# A nanobody against a Caulobacter DUF6950 domain-containing protein

Target sequence: MIHPLDLRVQVAEATRAAFEGHAFAWGHYDCVRLAAFAALGMGYAPRLLRGGFYRTALGARRAIRRTGFASLEAAIDDLGLPRLGWAYALPSDIVALPSGEDWPALGVVMDQNHVLAFSNVDGLCRIARPAPSDIKILWSAPPCLKQP

Starting nanobody (VHH): QVQLVESGGGLVQTGGSLRLSCAASGRTSSIHAMGWFRQAPGKEREFVSSIFVKLNVTFYANSVKGRFTISRDNAKNTVYLQMNSLKAEDTAVYYCAADVGFSLNVEDPDSYDYWGQGTQVTVSS

Predicted structure:
């Protein structure tokens, strides 16, 4: 059995390797898939991915509604991840960040001060140091104890 | 562009074992997941197993859990399906598939961009 923190670090590093430097693309390299990738690595099975393919912002919203969730936040909550304060952030936790839209952007915690997220400036997935006030929600993602 | 070639199919008795291989070539660094599907005559293609190659996380259909094991060899860009305790209902053409589009919905065939030609597995009593 791998130690919980070691798993968190392994998943965070794999998530960074898979996404860092990629340009944002709806239905491919997007913030939903960034968060879902980390959640899958920690042993969770995100139901929000069952909404089908999409290639636009509107399509992404429709896909989430097809899964039965009223919001992206509700879809992440469905994983059973407790919401904690930013001070408790650990690798592979999921965060909600400001997006300029009515739905948040999502990021994945790399360490206490850094998250991996798609940049508002150039659309590339990058390591950023968010201000504490920019963290709208932190979802704690410990190793999933449920049998897959 | 990715090409997938399956091998290892054949005829085997009930209770026997087979190991399928799927060798990937081309732009293999773009592959995020590889999976196995199967199709019996007159039936729809069904999910068997998948692996997220970068996370090493595996998934199995309930009908094969405990009997089949998916694994990979990164050095050879090859994914294996070890099939044990085979039953007559496992008879099918087995297809390898690769997801480069980051769909992450592993059980849906539409999530996979590239497919192999298939290899026949026949389980006789």
């Amino acid at each position: 059995m791998i130690h919980p923190l070691d798993l968190r670090v392994q998943v965070a590093e794999a998530t960074r390797a898979a996404f860092e430097g990629h340009a944002f693309a709806w239905g491919h390299y997007d913030c939903v898939r960034l968060a879902a990738f980390a959640a899958l690595g920690m042993g969770y099975a995100p139901r929000l991915l069952r909404g089908g393919f999409y290639r636009t912002a509107l399509g992404a919203r429709r896909a989430i509604r097809r899964t039965g969730f009223a919001s992206l936040e509700a879809a992440i909550d469905d994983l059973g991840l407790p919401r904690l304060g930013w001070a408790y952030a650990l690798p592979s936790d999921i965060v909600a960040l400001p997006s300029g839209e009515d739905w948040p952007a999502l990021g994945v915690v790399m360490d206490q001060n850094h998250v991996l997220a798609f940049s508002n400036v150039d659309g590339l997935c990058r390591i950023a140091r968010p201000a504490p006030s920019d963290i709208k929600i932190l979802w704690s993602a410990p190793p999933c104890l449920k049998q897959p | 562009q990715v090409q997938l070639v399956e091998s290892g199919g054949g005829l085997v008795q009930t209770g026997g074992s087979l190991r399928l291989s799927c060798a990937a070539s081309g732009r293999t660094s773009s592959i995020h997941a590889m999976g196995w599907f199967r199709q019996a005559p007159g039936k729809e293609r069904e999910f068997v197993s998948s692996i997220f190659v970068k996370l090493n996380v595996t998934f199995y259909a309930n009908s094969v859990k405990g009997r089949f094991t998916i694994s990979r060899d990164n050095a050879k860009n090859t994914v294996y399906l070890q099939m044990n305790s085979l039953k007559a209902e496992d008879t099918a053409v087995y297809y390898c598939a690769a997801d480069v589009g980051f769909s992450l919905n592993v059980e849906d065939p539409d999530s996979y961009d590239y497919w192999g030609q298939g290899t026949q597995v026949t389980v006789s009593s």

The site on the target combined helical residues, among them Ala18, Phe19, Arg33, Phe37, Leu40 and Leu49, with loop residues such as His28, Tyr29 and Phe53. The starting binder approached it mainly through CDR2 and CDR3. Numbering is sequential along each chain and follows no antibody scheme.

All structures and binding effects here were computed, and none was measured. Each variant was built on the running best and compared with it.

## The surface around Arg33 and Leu40

For the Val57Glu + Ser103Ala variant, the interface was predicted to bind worse. No reliable pose emerged. The binder's Val57 had grazed the target's Leu40 and Gly41, an unpromising place for a carboxylate. Ser103 had bonded to the target's Arg33 through its backbone, which alanine retains, so the glutamate seemed the likelier culprit.

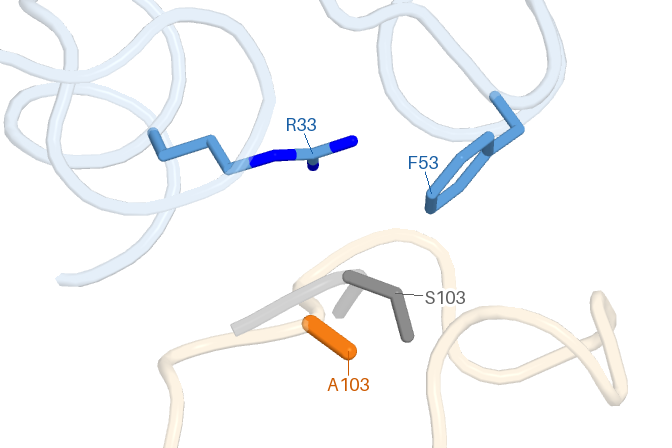
Ser103Ala near the target's Arg33 and Phe53, with the old side chain in gray, the new one in orange and target residues in blue. In every panel, a dashed line is a polar contact in that particular model; the description keeps to bonds found in a majority of the models.

Compared with the running best, the binder carrying Leu55Thr + Ser111Ala showed a large loss of predicted affinity. Its placement became uncertain. Leu55 had rested against the target's Phe37, Leu40 and Gly41, whereas Ser111 had only skimmed the target's Phe53. A shorter, polar threonine probably covered the hydrophobic patch poorly.

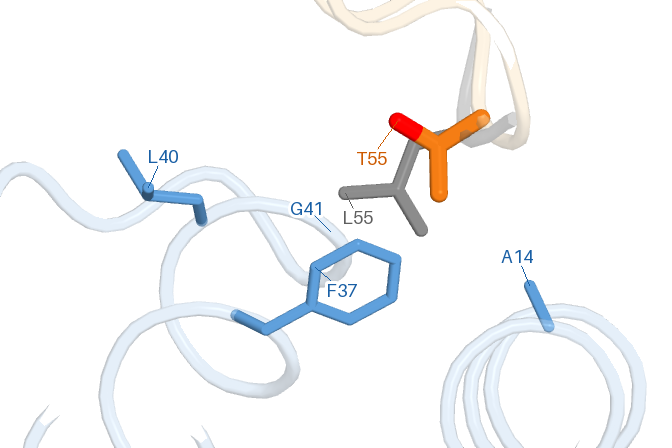
Leu55Thr beside the target's Ala14, Phe37, Leu40 and Gly41.

## The His28–Tyr29 loop

What Gly101Ser + Phe102Lys did, basically, was leave predicted binding as it was. Phe102 had contacted the target's Ala18, Phe19, His28, Tyr29 and Phe37 and made a backbone hydrogen bond to Arg33; lysine kept only Tyr29. Ser101 lost glycine's backbone bond to His28. Other contacts shifted, with the binder's Phe52 replacing Leu55 against the target's Phe37, which may have compensated.

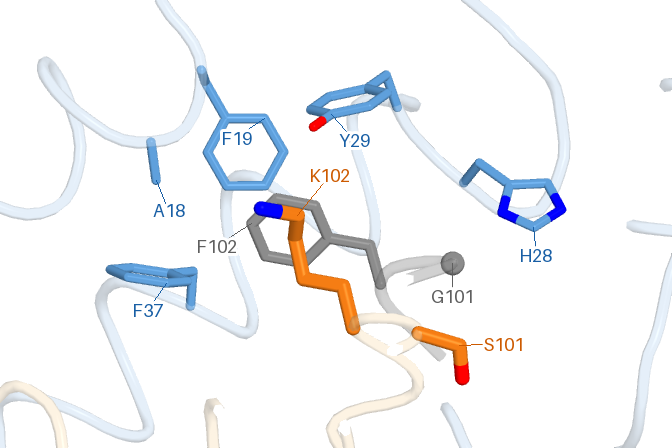
Phe102Lys + Gly101Ser among the target's Ala18, Phe19, His28, Tyr29 and Phe37.

The Gly101Thr + Phe102Asn variant was expected to bind about as well as the running best. Thr101 kept the backbone bond to the target's His28 and added side-chain hydrogen bonding and packing there. Asn102 lay against the target's Phe19 and Tyr29 and bonded to the His28 backbone, while the binder's Asn105 gained bonds to Arg33 and the Leu49 backbone. Polar contacts apparently made up for the missing ring.

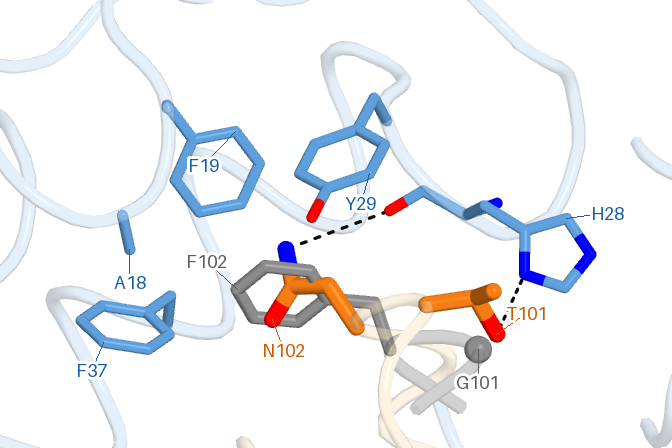
Phe102Asn + Gly101Thr with the target's Phe19, His28 and Tyr29 and their neighbors.

## Phe37 and the surrounding site

In the model, Lys54Tyr + Leu55Lys rendered the binder less sticky toward the target. It found no dependable pose. Lys54 had only brushed the target's Ala14 and Phe37, but the other substitution brought a charge to leucine's nonpolar patch, a plausible source of the loss.

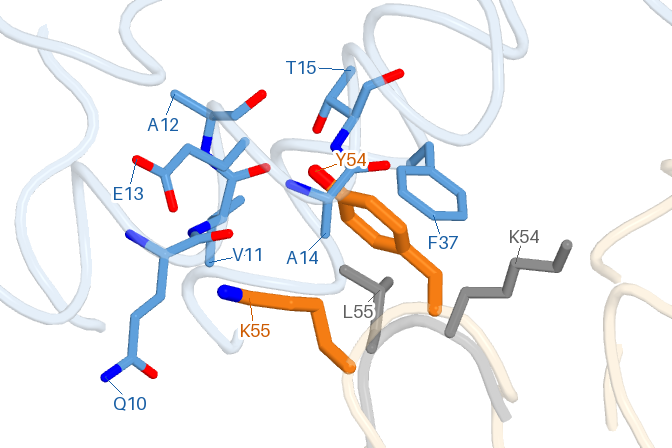
Leu55Lys + Lys54Tyr, overlaid on the earlier design's pose, near the target's Gln10 through Thr15 and Phe37.

Leu55Met + Leu104Trp sharply weakened predicted binding. The binder's Leu104 had nestled among the target's Arg33, Ala36, Phe37, Leu40 and Leu49, so both leucines bordering Phe37 changed at once. The replacements were still hydrophobic, suggesting that shape mattered, although the pose was too uncertain to show how.

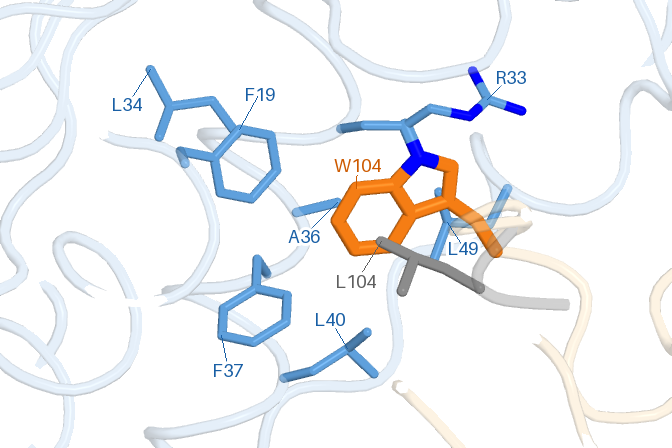
Leu104Trp among the target's Arg33, Ala36, Phe37, Leu40 and Leu49.

With Gly101Glu + Ser103Pro, the modelled interface bound worse. No convincing complex formed. The original residues had made backbone bonds to the target's His28 and Arg33, respectively. Proline restricts the backbone and lacks an amide hydrogen, so it may have distorted CDR3, though the new charge could also have contributed.

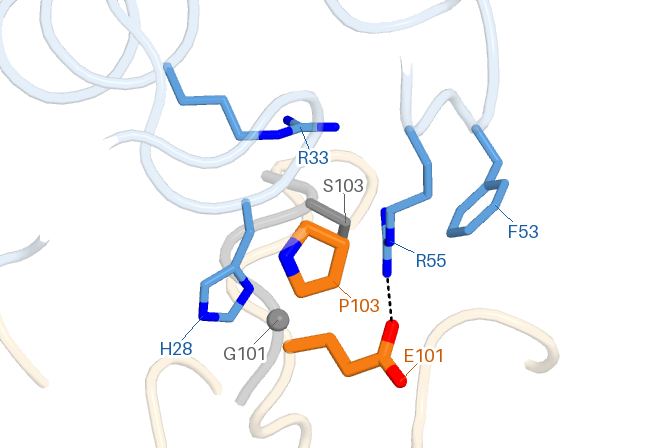
Gly101Glu + Ser103Pro near the target's His28, Arg33, Phe53 and Arg55.

Against the running best, the binder carrying Leu104Trp + Ser111Met lost predicted affinity. Again the pose was unresolved. Since Ser111 had scarcely reached the target, this second setback with tryptophan suggested that an indole was too bulky for the space between the target's Arg33, Phe37 and Leu49.

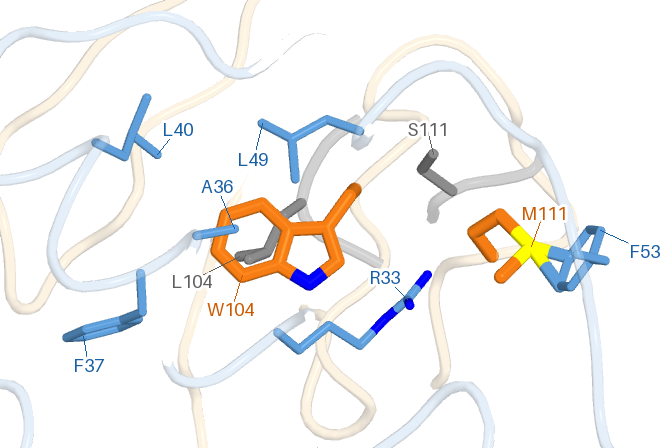
Leu104Trp + Ser111Met with the target's Arg33, Phe37, Leu40, Leu49 and Phe53.

## CDR2 and the neighboring CDR3 positions

The effect of Lys54Leu + Val57Arg was a large boost in predicted binding. Two marginal residues became real contacts. Leu54 settled against the target's Ala17 and Ala18, whose methyl groups suit a nonpolar partner. Arg57 reached along the target's Gly43 and hydrogen-bonded to the Leu40 backbone, as a long donor side chain can with an exposed carbonyl. Their shares of the gain could not be separated, and both were carried forward.

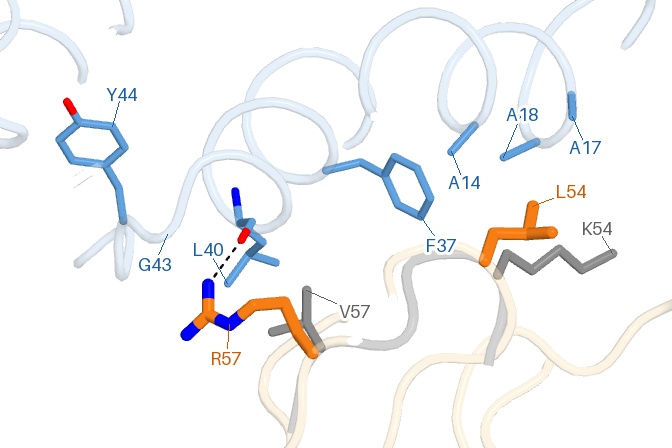
Val57Arg + Lys54Leu beside the target's Ala17, Ala18, Leu40, Gly43 and Tyr44.

The Leu54Val + Leu55Pro variant was expected to bind far less tightly than the new running best. It had no well-defined pose. Valine may have fallen short of the target's Ala17 and Ala18, while proline would both constrain CDR2 and remove the side chain that had covered Phe37, Leu40 and Gly41.

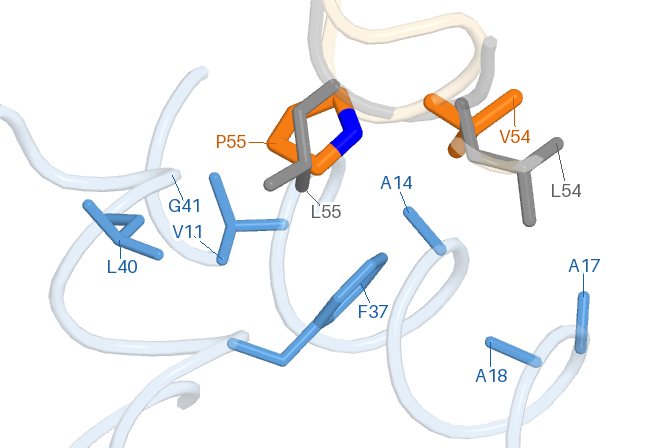
Leu55Pro + Leu54Val facing the target's Ala17, Ala18, Phe37, Leu40 and Gly41.

Leu55Tyr + Leu104Tyr made the modelled binder much less sticky. It could not be placed with confidence. Both leucines had met the target's Phe37 and Leu40, and rigid rings tipped with hydroxyls presumably fitted that surface less well.

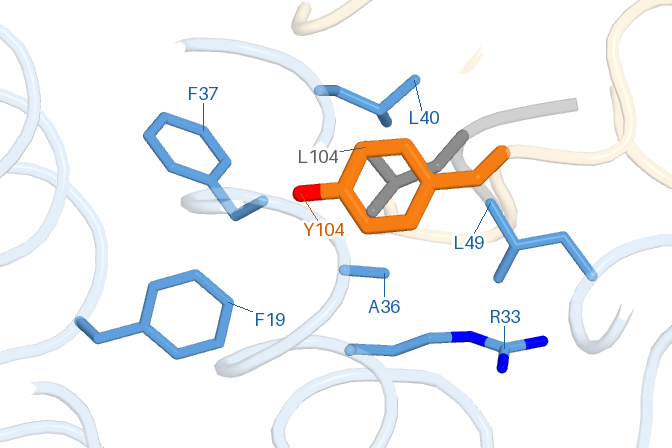
Leu104Tyr against the target's Arg33, Ala36, Phe37, Leu40 and Leu49.

Leu55Ile + Arg57Ile greatly weakened computed binding. The pose was again unreliable. Isoleucine at 57 had no side-chain donor for the target's Leu40 backbone. At 55 it preserved leucine's size and hydrophobicity but moved the branch nearer the main chain, which may have disturbed packing against the target's Phe37.

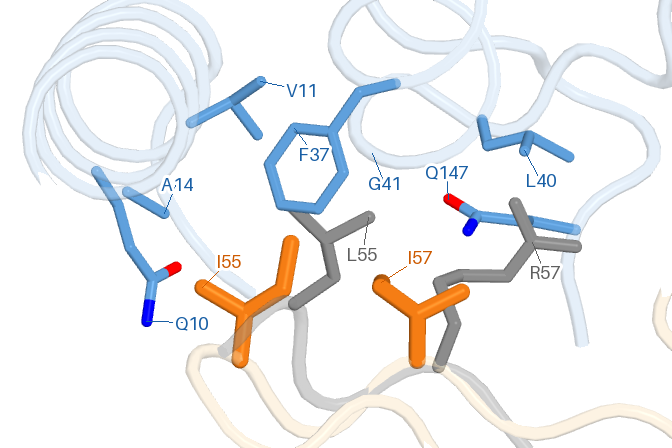
Leu55Ile + Arg57Ile near the target's Ala14, Phe37, Leu40 and Gly41.

For Leu55Thr + Gly101Phe, the interface was predicted to bind far worse. No trustworthy pose was available to explain it. Gly101 had by then only grazed the target's Gly27 and His28. A ring might have crowded that loop, but threonine at 55 had already featured in one large loss and could have accounted for this one.

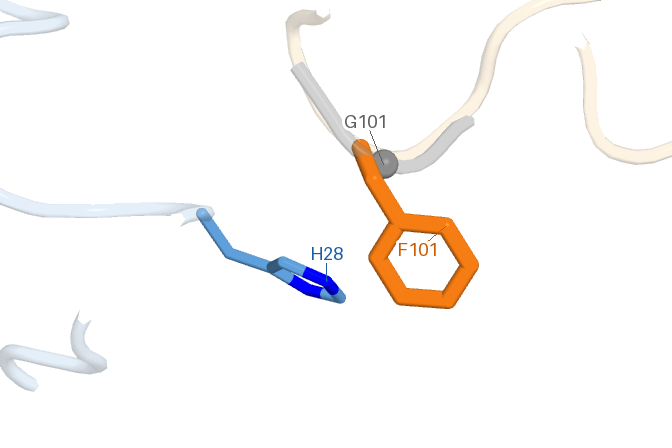
Gly101Phe, overlaid on the earlier design's pose, next to the target's His28.

## From His28 to Leu49 and Arg50

Relative to the running best, the binder carrying Phe102Ala + Asn105Asp gained predicted affinity. Ala102 kept only the target's Tyr29 from phenylalanine's broad footprint. However, the binder's His32 now packed against the target's Ala18 and Tyr29, and Arg57 added a bond to the Gly43 backbone, so the smaller residue may have let the binder reseat. Asp105, like asparagine, only skimmed the target's Leu49, but also approached Arg50, where its negative charge may have helped. Both substitutions were kept.

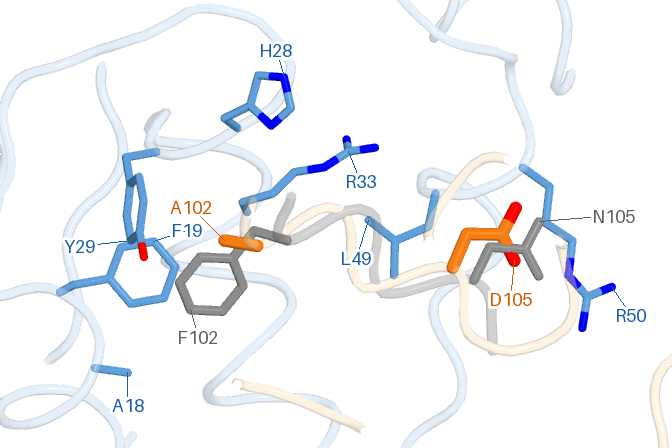
Phe102Ala + Asn105Asp with the target's Phe19, Tyr29, Arg33, Leu49 and Arg50.

What Gly101Thr + Val106Thr did was boost predicted binding further. Threonine at 101 again supplemented the backbone bond to the target's His28 with side-chain bonding and packing. The binder's Ser103 also bonded to His28, and Ala102 reached the target's Phe19. Position 106 made no lasting contact before or after, which pointed to Thr101 without isolating it. Both threonines were carried forward.

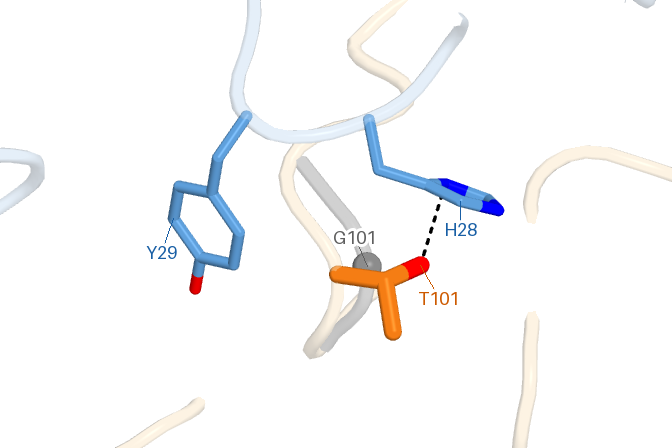
Gly101Thr beside the target's His28 and Tyr29.

The Arg57Thr + Asp105Leu variant was expected to bind much less tightly than the running best. Arg57 had by then been bonding to the backbone of the target's Leu40, Gly43 and Tyr44, whereas threonine only brushed Leu40 and Gly41. Leu105 gained packing against the target's Leu49, Gly52 and Phe53, but this apparently could not offset the missing bonds and the lost charge at 105.

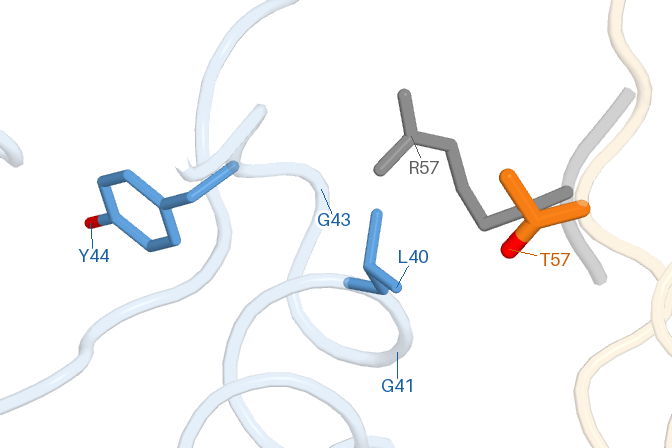
Arg57Thr facing the target's Leu40, Gly41, Gly43 and Tyr44.

Thr101Leu + Asp105Gln left the modelled binder about as sticky as before. Leu101 gave up the side-chain hydrogen bond to the target's His28 but kept the backbone bond and packing. Gln105 stayed peripheral, and the binder's Leu104 lost touch with the target's Leu49. Neither the hydroxyl at 101 nor the charge at 105 therefore seemed essential, and the running best stood.

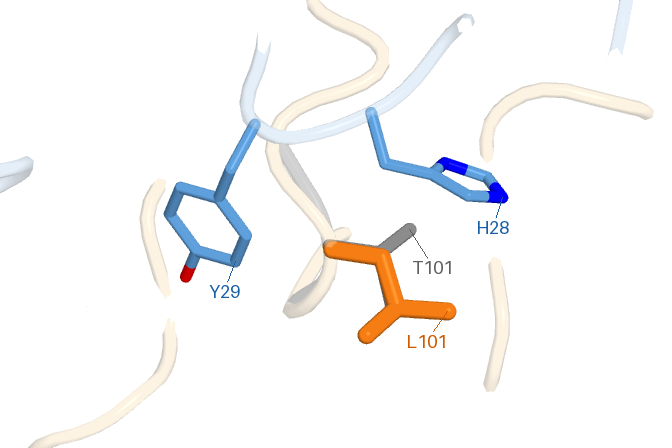
Thr101Leu beside the target's His28 and Tyr29.

## What the target wants

The best design carried Lys54Leu + Val57Arg + Gly101Thr + Phe102Ala + Asn105Asp + Val106Thr. It had a confidently modelled interface and was predicted to bind far better than the start.

Final sequence: QVQLVESGGGLVQTGGSLRLSCAASGRTSSIHAMGWFRQAPGKEREFVSSIFVLLNRTFYANSVKGRFTISRDNAKNTVYLQMNSLKAEDTAVYYCAADVTASLDTEDPDSYDYWGQGTQVTVSS

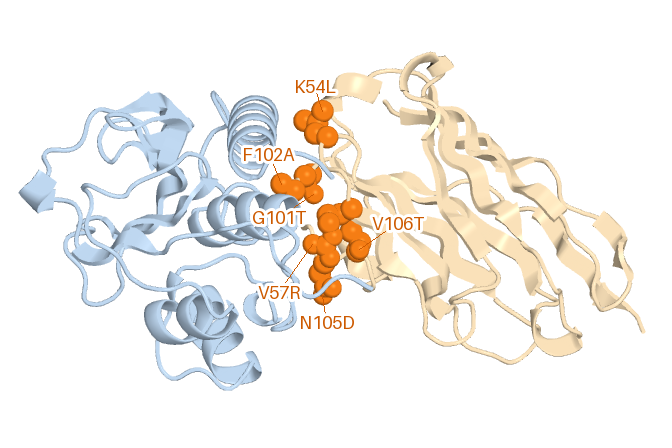
The whole final complex, with the target in pale blue, the binder in pale orange and side chains that differ from the start as orange spheres.

The predictions favored leucines at binder positions 55 and 104, flanking the target's Phe37, with Phe52 and Phe59 covering the target's Leu40. At 57 they favored arginine, long enough to donate hydrogen bonds to the target's backbone at Leu40, Gly43 and Tyr44. Leucine at 54 arrived with it, although it was not among the main contacts of the final model.

At the target's His28–Tyr29 loop, the predictions favored backbone bonds from the binder's Val100 and Thr101, supported by His32. Threonine or leucine at 101 could pack against His28, and alanine sufficed at 102. The binder's Ser103 linked the target's His28 and Arg33, Asp110 rested against the target's Phe53, and the peripheral position 105 accepted aspartate or glutamine.

The predictions argued against any tested replacement of Leu55, aromatic bulk at 104, short or acidic residues at 57, and proline at 103. Glutamate and phenylalanine at 101 were also suspect. Because substitutions always came in pairs, the preferences that recurred with different partners, at 55, 57 and 104, were the best supported.